Interviewer: The starting design is a 69-residue minibinder against an adenylate kinase isoenzyme 6 homolog from Alveolata.

Target: MRNRPNILVTGTPGVGKTTFCRQLAQETGMEHVNVGQLIKDERLFTEWDDEKNCSIFDEDLVVNKLEDIVCDGNKIVDFHSCDFMPDEWFDFVYVLRADTAVLYDRLEKRHYKEDKIRENVECEIFRVLLDEAIEAFGEDKVKELQSNNFSDLTDNVSTVTTSVKLWSPA

Starting binder: SIRDKLNPQQRETLDDLVELAGRKGNAEFRELVSILQNEVRTPEEFDRVAAEYRAKVKYEARGGGRLNQ

Predicted structure:
């Protein structure tokens, strides 16, 4: 079994997952695995979906690739979709949350089209990704982190770094 | 008002939807907010209407590509 923990960080696009994971990796010495970038770099998608107007990533390809990556431990996995990932991969699961106004403003600054902003904000309002994480990993394993400002970022990195230091293999 | 009858999570959801409606939305979204504020009479009815819309939101998110970069 792994001697170092694995962490899943998930949440609605725009809540700050990548920034948090990058700083957490720096503080802990763990490896940040940006799954969105991995899918692009490794072409882990099947075909264009005409109904959805975008490429759809292939869950089986992503699982196969991530399994090889996470087996050694010491990984911070960063992705907005988690219901296809095995529970046993992760020792910690964090769902980053953002207030509606904060998320809206962040997505506007990214120059998202209004429909895409609305869809992501609605997803956050209805807790879609939080509920997915809880269903996949259980209430006891999943922790919510507020991600509205720099103070939250600093506090979250400190809190999770402490949890990682206290972790030991079962 | 219905808000006074809602539990804390239902109130937060309503307040968040009102916030979003104040910025941008389509006709369907503004209609949802109006229904939840003005036509829903009980917390159970609130949940039923919200759940129908949440299912639509989840279907769009499950499409994968719209939440990808």
């Amino acid at each position: 079994m792994r001697n170092r923990p694995n962490i899943l960080v998930t949440g609605t696009p725009g809540v700050g997952k990548t920034t948090f994971c990058r700083q957490l990796a720096q503080e802990t010495g763990m490896e940040h695995v940006n799954v969105g970038q991995l899918i692009k770099d490794e072409r882990l998608f099947t075909e264009w979906d005409d109904e959805k107007n975008c490429s759809i990533f292939d869950e089986d390809l992503v699982v196969n690739k991530l399994e090889d990556i996470v087996c050694d431990g010491n990984k911070i996995v960063d992705f907005h979709s988690c219901d296809f990932m095995p529970d046993e991969w992760f020792d910690f699961v964090y769902v980053l949350r953002a207030d509606t106004a904060v998320l809206y403003d962040r997505l506007e600054k990214r120059h998202y089209k209004e429909d895409k902003i609305r869809e992501n904000v609605e997803c956050e309002i209805f807790r879609v990704l939080l509920d997915e994480a809880i269903e996949a990993f259980g209430e006891d394993k999943v922790k919510e982190l507020q991600s509205n400002n720099f103070s939250d970022l600093t506090d979250n990195v400190s809190t999770v770094t402490t949890s990682v230091k206290l972790w030991s293999p079962a | 008002s219905i808000r006074d009858k809602l539990n804390p999570q239902q109130r937060e959801t309503l307040d968040d939807l009102v916030e979003l409606a104040g910025r941008k939305g389509n006709a369907e979204f503004r209609e949802l907010v109006s229904i939840l504020q003005n036509e829903v009479r009980t917390p159970e009815e609130f949940d039923r209407v919200a759940a129908e819309y949440r299912a639509k939101v989840k279907y769009e998110a499950r499409g994968g590509g719209r939440l990808n970069q």

How does it sit?

Designer: Every structure and binding effect here is computed, not measured. The binder's first helix lays Leu17 and Leu20 across target Tyr104, Val121, Ile125 and Phe126. Its third helix sets Tyr53, Arg54 and Val57 around that same phenylalanine, and its tail reaches target Pro13 and Glu119.

Interviewer: What does mutating binder alanine 61 to phenylalanine do? In the third helix, the alanine only grazes target Cys123.

Designer: Predicted affinity increases. The ring rests against target Pro13, Cys123 and Leu129, probably filling hydrophobic space that a methyl group leaves empty. This variant becomes the parent sequence, the basis for further mutations.

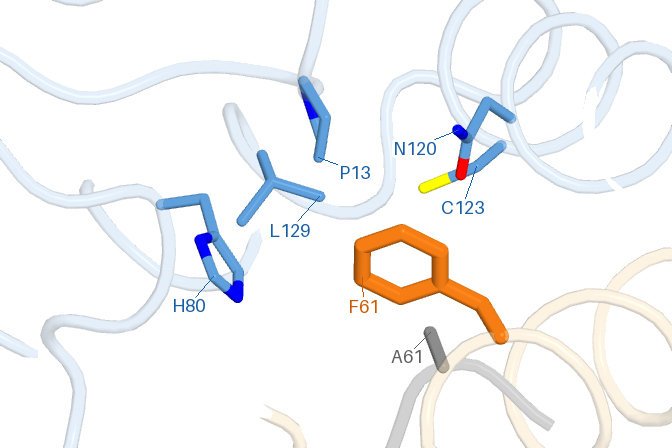
Alanine 61 to phenylalanine, old side chain gray and new orange, with target Pro13, Cys123 and Leu129 in blue. Only one of the repeated predictions is pictured each time, with dashes for its possible hydrogen bonds; only those that persist from model to model count as bonds in the text.

Interviewer: How about arginine 54 to proline with arginine 66 to asparagine? Arg54 contacts target Phe126 and Val128 and forms a salt bridge with Asp131. In the tail, Arg66 lies against target Phe57 and Glu59.

Designer: Predicted binding is greatly reduced, and the binder cannot be placed reliably. Proline could disrupt the third helix and cannot keep the salt bridge, but this pair alone doesn't separate the mutations.

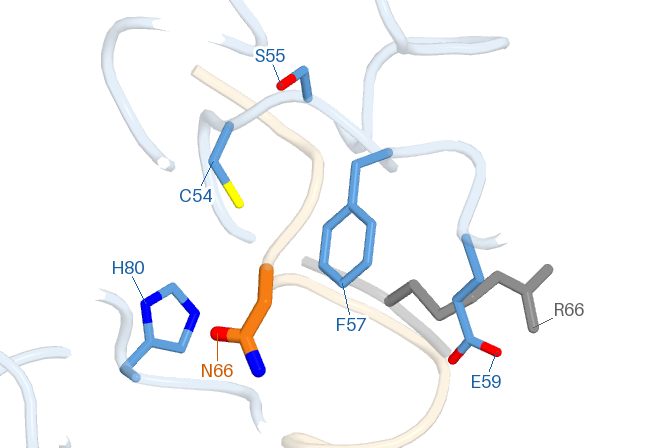
Arginine 66 to asparagine, overlaid on the parent pose near target Phe57 and Glu59.

Interviewer: And arginine 62 to leucine? This third-helix arginine forms salt bridges with target Asp83 and Glu132.

Designer: Predicted binding is essentially unchanged, so the parent sequence stays. Leucine only skims the surface, while the tail gains contacts with target Ser55 and His80, which may offset the lost bridges.

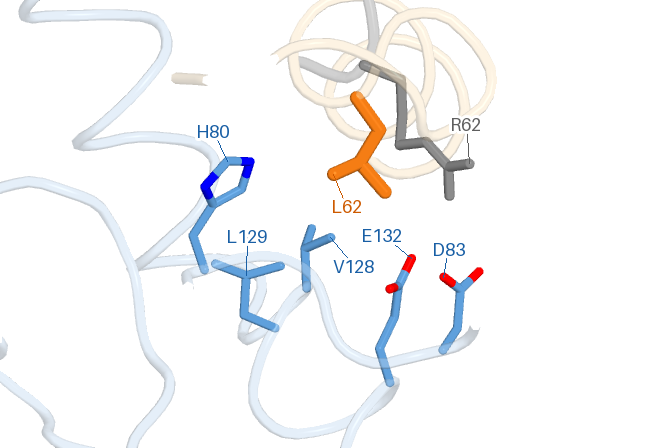
Arginine 62 to leucine, beside target His80, Asp83 and Glu132.

Interviewer: In the first helix, Asp16 touches target Ile125. What about aspartate 16 to arginine?

Designer: Predicted affinity holds about level. Arginine hydrogen-bonds to target Thr100 and the Ala98 backbone, but also approaches the target's positive Arg97, so gain and repulsion may cancel.

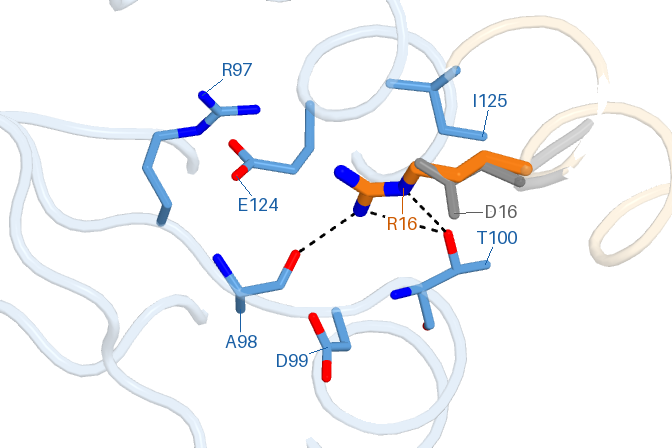
Aspartate 16 to arginine, with target Arg97, Ala98, Thr100 and Ile125.

Interviewer: What happens with valine 57 to histidine? The valine sits against target Glu122, Cys123 and Phe126.

Designer: The mutation is computed to be strongly unfavorable. The binder shifts, and histidine finds no stable contact. A larger, polar ring probably cannot fit where the compact valine does.

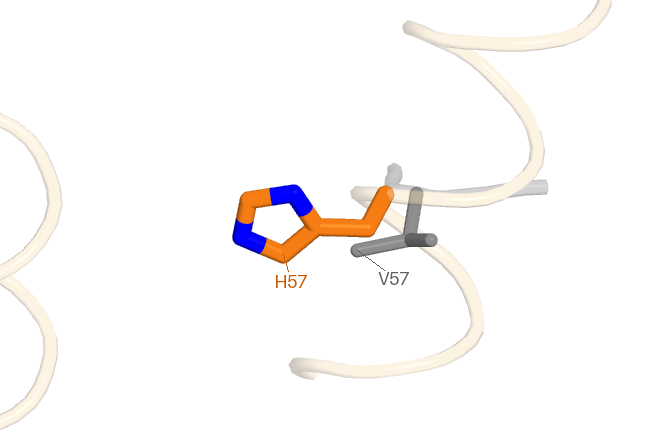
Valine 57 to histidine, with the parent binder overlaid on the variant's pose.

Interviewer: And leucine 17 to arginine, where the first helix meets target Ile125 and Phe126?

Designer: Predicted affinity decreases sharply, and no dependable pose emerges. The likely cause is forcing a charge against two hydrophobic side chains.

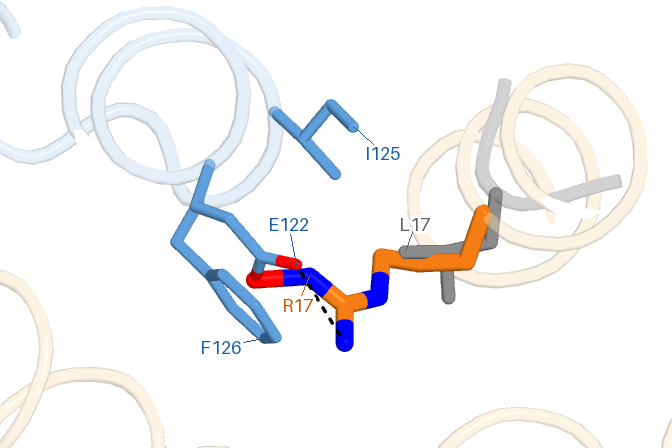
Leucine 17 to arginine, near target Glu122, Ile125 and Phe126.

Interviewer: Binder Phe61 touches target Pro13, Cys123 and Leu129. What does phenylalanine 61 to asparagine do?

Designer: Predicted binding is reduced. Asparagine makes only glancing contact with target Glu119, Asn120 and Cys123. New polar contacts elsewhere apparently don't compensate, which supports a need for hydrophobic bulk here.

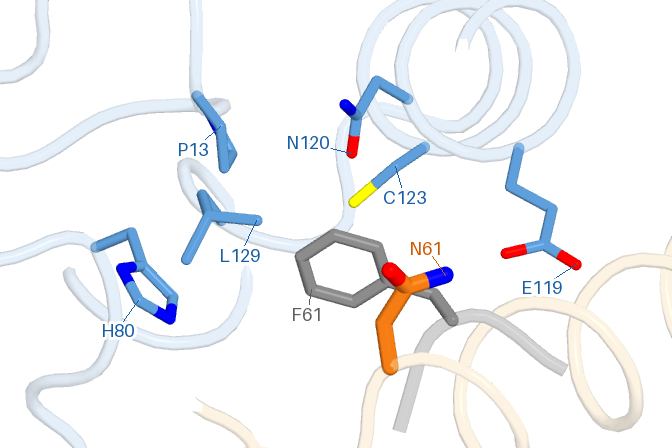
Phenylalanine 61 to asparagine, among target Pro13, Asn120, Cys123 and Leu129.

Interviewer: What about arginine 66 to asparagine alone? The arginine touches target Phe57 and Glu59, with a backbone hydrogen bond to the former.

Designer: It is computed to be roughly neutral. Asparagine keeps those contacts, and the backbone bond needs no particular side chain. That points to Pro54 as the damaging half of the earlier pair.

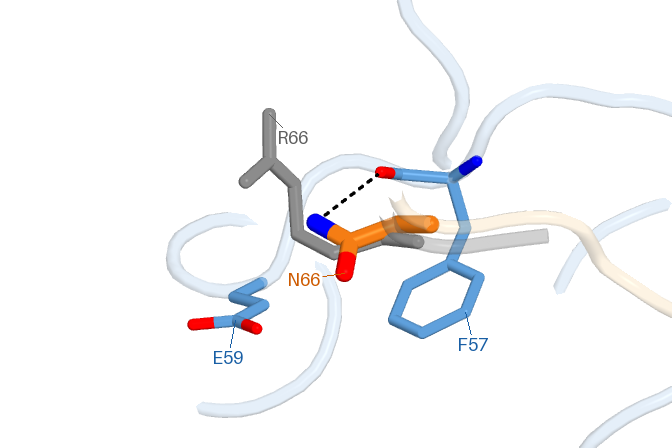
Arginine 66 to asparagine, against target Phe57 and Glu59.

Interviewer: Take lysine 24 to histidine with asparagine 68 to tryptophan. Lys24, in the loop after the first helix, contacts target Glu114 and Arg118. Tail residue Asn68 touches target Ile39 and hydrogen-bonds to Gly36 and Ser55.

Designer: Together they are computed to be unfavorable. His24 contacts target Tyr104 and Glu114, while Trp68 lies against target Lys52, and the tail loses its backbone bond to target Phe57. Tail displacement may be the cost, though neither mutation is isolated.

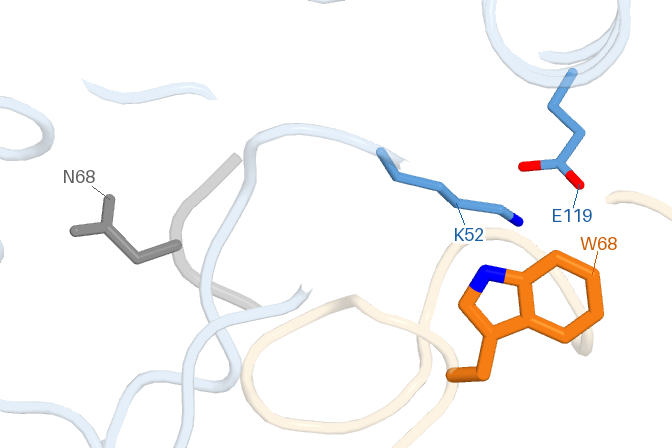
Asparagine 68 to tryptophan, with the parent binder overlaid on the variant's pose near target Lys52 and Glu119.

Interviewer: And lysine 24 to valine, at that same contact with target Glu114 and Arg118?

Designer: Predicted binding is improved, and this becomes the parent sequence. Valine rests against both residues. Binder Gly25 gains a backbone hydrogen bond to target Glu114, and binder Asn26 reaches target Arg118, suggesting that a short side chain lets the loop settle closer.

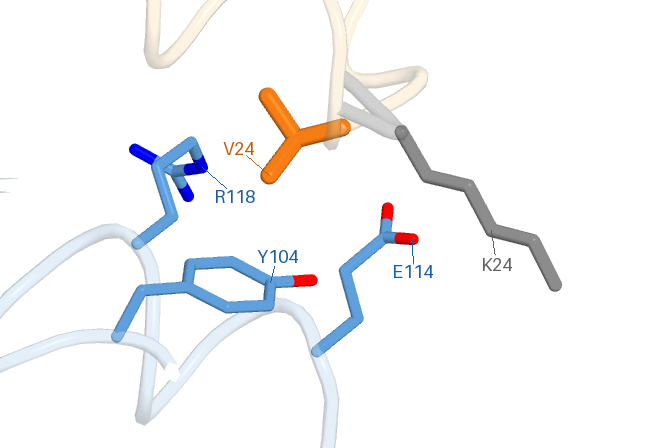
Lysine 24 to valine, with target Tyr104, Glu114 and Arg118.

Interviewer: First-helix Leu20 nestles among target Tyr104, Val121 and Ile125. How does leucine 20 to tryptophan fare?

Designer: Predicted affinity decreases. Tryptophan touches more of the target and hydrogen-bonds to its Glu122, but neighbors lose contacts, including the salt bridge from binder Arg23 to target Asp105. The bulky ring may wedge them away.

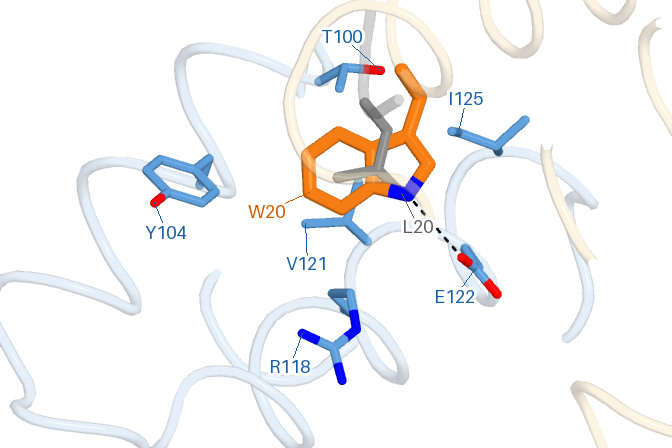
Leucine 20 to tryptophan, among target Tyr104, Val121, Glu122 and Ile125.

Interviewer: What about valine 57 to leucine with asparagine 68 to glutamine? Val57 meets target Glu122, Cys123 and Phe126, while binder Asn68 now just brushes target His80.

Designer: Predicted binding is reduced for this pair. Leu57 loses target Phe126, and Gln68 settles against target Pro13 and His80. The lost aromatic contact is a plausible cause, but either mutation could contribute.

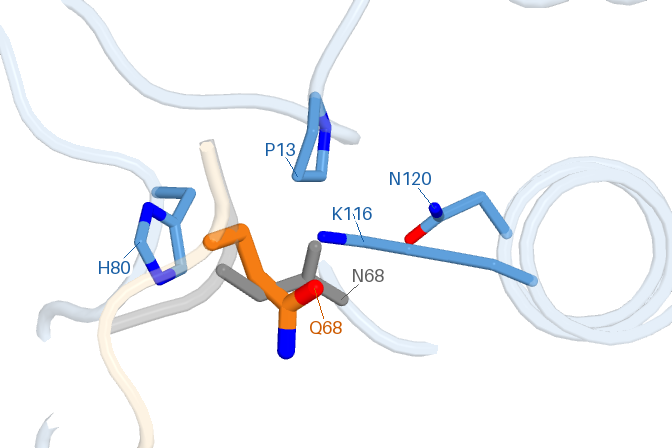
Asparagine 68 to glutamine, near target Pro13 and His80.

Interviewer: And asparagine 68 to valine alone, starting from that faint contact with target His80?

Designer: There is little change in predicted affinity. Valine touches target Lys116 instead. This tolerance casts more suspicion on Leu57 in the previous variant, although valine is no direct test of glutamine.

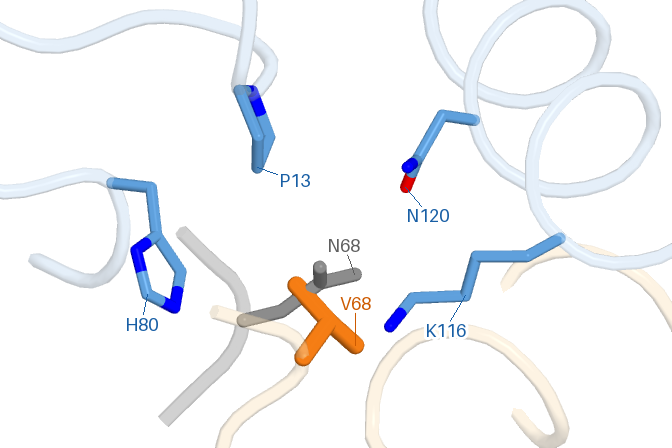
Asparagine 68 to valine, near target His80 and Lys116.

Interviewer: Consider leucine 17 to tyrosine with asparagine 26 to glutamate. Leu17 lies on target Ile125 and Phe126, and loop residue Asn26 on target Arg118.

Designer: The combination is computed to be highly unfavorable. Tyr17 adds a hydrogen bond to target Glu122 and Glu26 forms a salt bridge with target Arg118, yet binder Val24 and Gly25 lose contacts. Tyrosine may crowd the hydrophobic patch, or glutamate may pull the loop out of place.

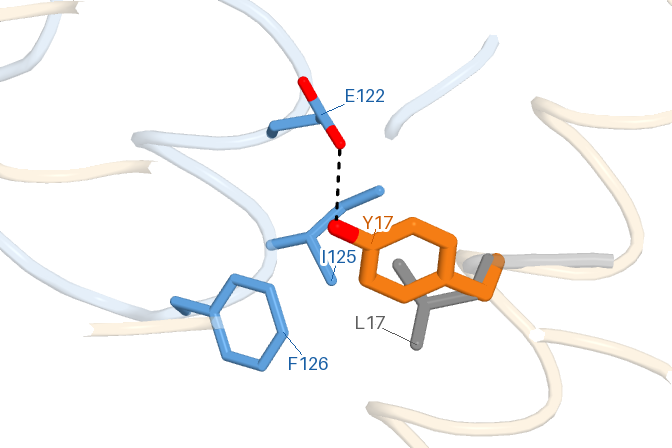
Leucine 17 to tyrosine, beside target Glu122, Ile125 and Phe126.

Interviewer: What does glutamate 19 to isoleucine do, where the first helix touches target Thr100?

Designer: It leaves predicted binding about the same. Isoleucine touches the same threonine, so the charge seems dispensable.

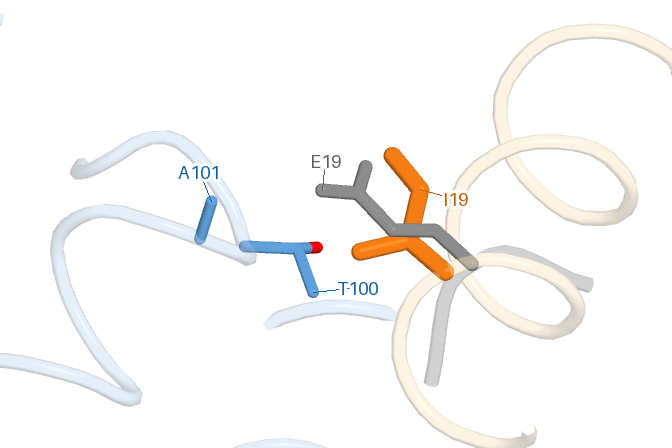
Glutamate 19 to isoleucine, with target Thr100 and Ala101.

Interviewer: How about aspartate 16 to glycine with phenylalanine 29 to leucine? Asp16 contacts target Thr100 and Ile125, and Phe29, in the binder's second helix, contacts target Arg118 and Glu122.

Designer: Predicted affinity increases, and both mutations enter the parent sequence. The new residues hardly reach the target, but binder Leu20 gains target Arg118 and Glu122, and binder Phe61 gains target Asn120. Smaller residues may let these anchors seat better, though neither mutation can be credited alone.

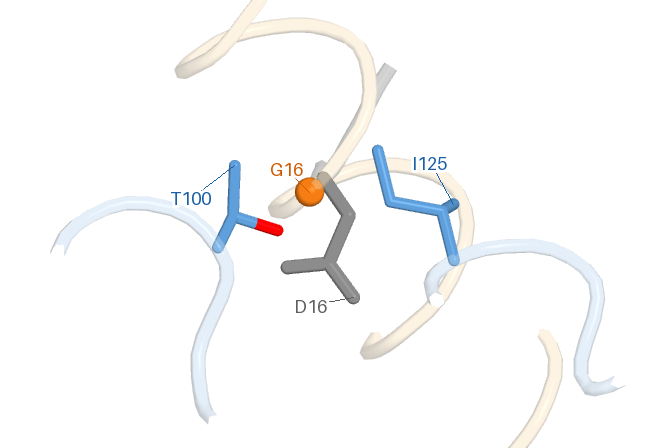
Aspartate 16 to glycine, near target Thr100 and Ile125.

Interviewer: And phenylalanine 61 to tryptophan? The phenylalanine now contacts target Pro13, Asn120, Cys123 and Leu129.

Designer: Predicted binding is effectively unchanged. Tryptophan keeps most of that contact and hydrogen-bonds to target Glu132, while binder Arg62 loses its salt bridges, perhaps an even trade.

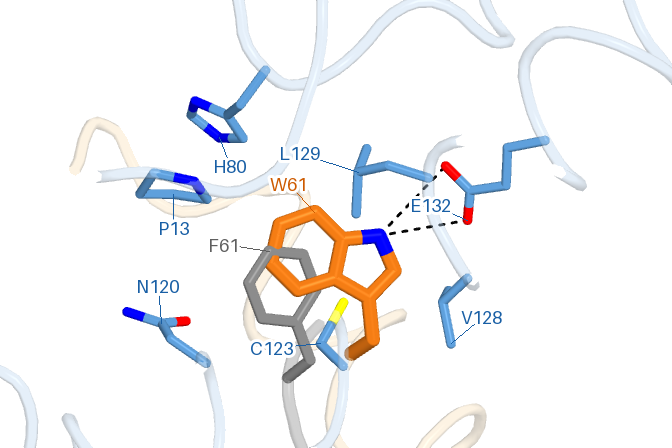
Phenylalanine 61 to tryptophan, among target Pro13, Cys123, Leu129 and Glu132.

Interviewer: What about leucine 67 to valine? This tail leucine lies against target Asp49, Lys52 and Cys54, and its backbone bonds to target His80.

Designer: Predicted affinity stays about level. Valine only brushes target Ser55, Ile56, Phe57 and His80, so the leucine's contacts probably contribute little.

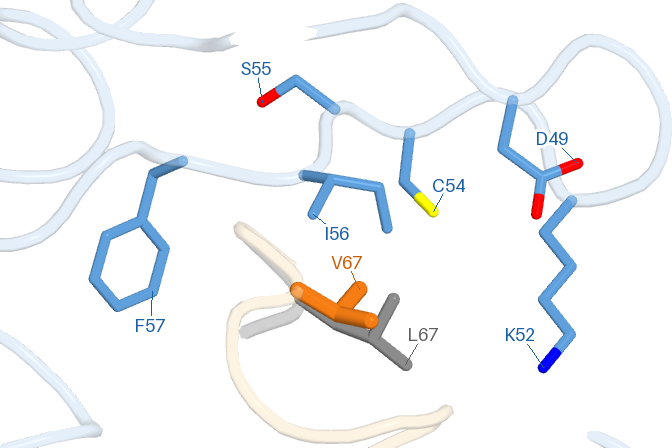
Leucine 67 to valine, with target Asp49, Lys52, Cys54 and Ser55.

Interviewer: Which design ranks highest overall?

Designer: The one combining alanine 61 to phenylalanine, lysine 24 to valine, aspartate 16 to glycine and phenylalanine 29 to leucine. Its predicted binding is greatly improved over the start, and its interface is modelled with confidence.

Its sequence: SIRDKLNPQQRETLDGLVELAGRVGNAELRELVSILQNEVRTPEEFDRVAAEYRAKVKYEFRGGGRLNQ

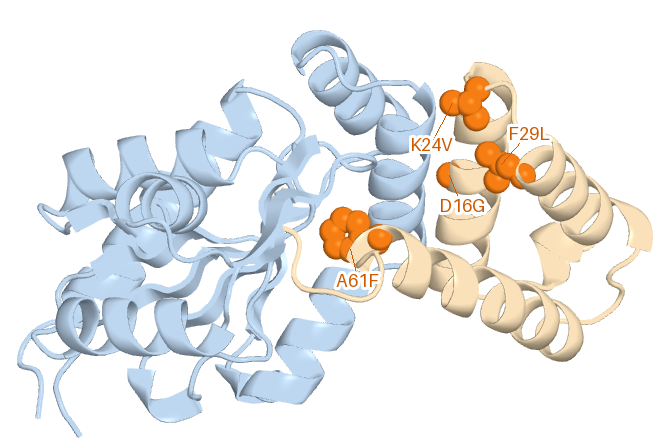
The whole complex, target pale blue and binder pale orange, with side chains that differ from the start as orange spheres.

Interviewer: So what does this target want from a binder?

Designer: The predictions favor closely fitted hydrophobic side chains: Leu17 on target Ile125 and Phe126, Leu20 on target Tyr104 and Val121, and compact Val57 on target Cys123 and Phe126. Binder position 61 does best with an aromatic ring, phenylalanine or tryptophan, reaching target Pro13 and Leu129.

Around that core, they favor valine at binder position 24 and the smaller pair Gly16 and Leu29. The best design also keeps salt bridges from binder Glu12, Arg23 and Arg54 to target Arg127, Asp105 and Asp131, respectively. Binder positions 19, 62, 66, 67 and 68 each tolerate the single mutation tried there.

The predictions argue against charge at binder position 17, oversized side chains at 20 or 57, a small polar residue at 61 and, most likely, proline at 54. An added hydrogen bond or salt bridge appears to offer little when neighboring contacts are lost along with it.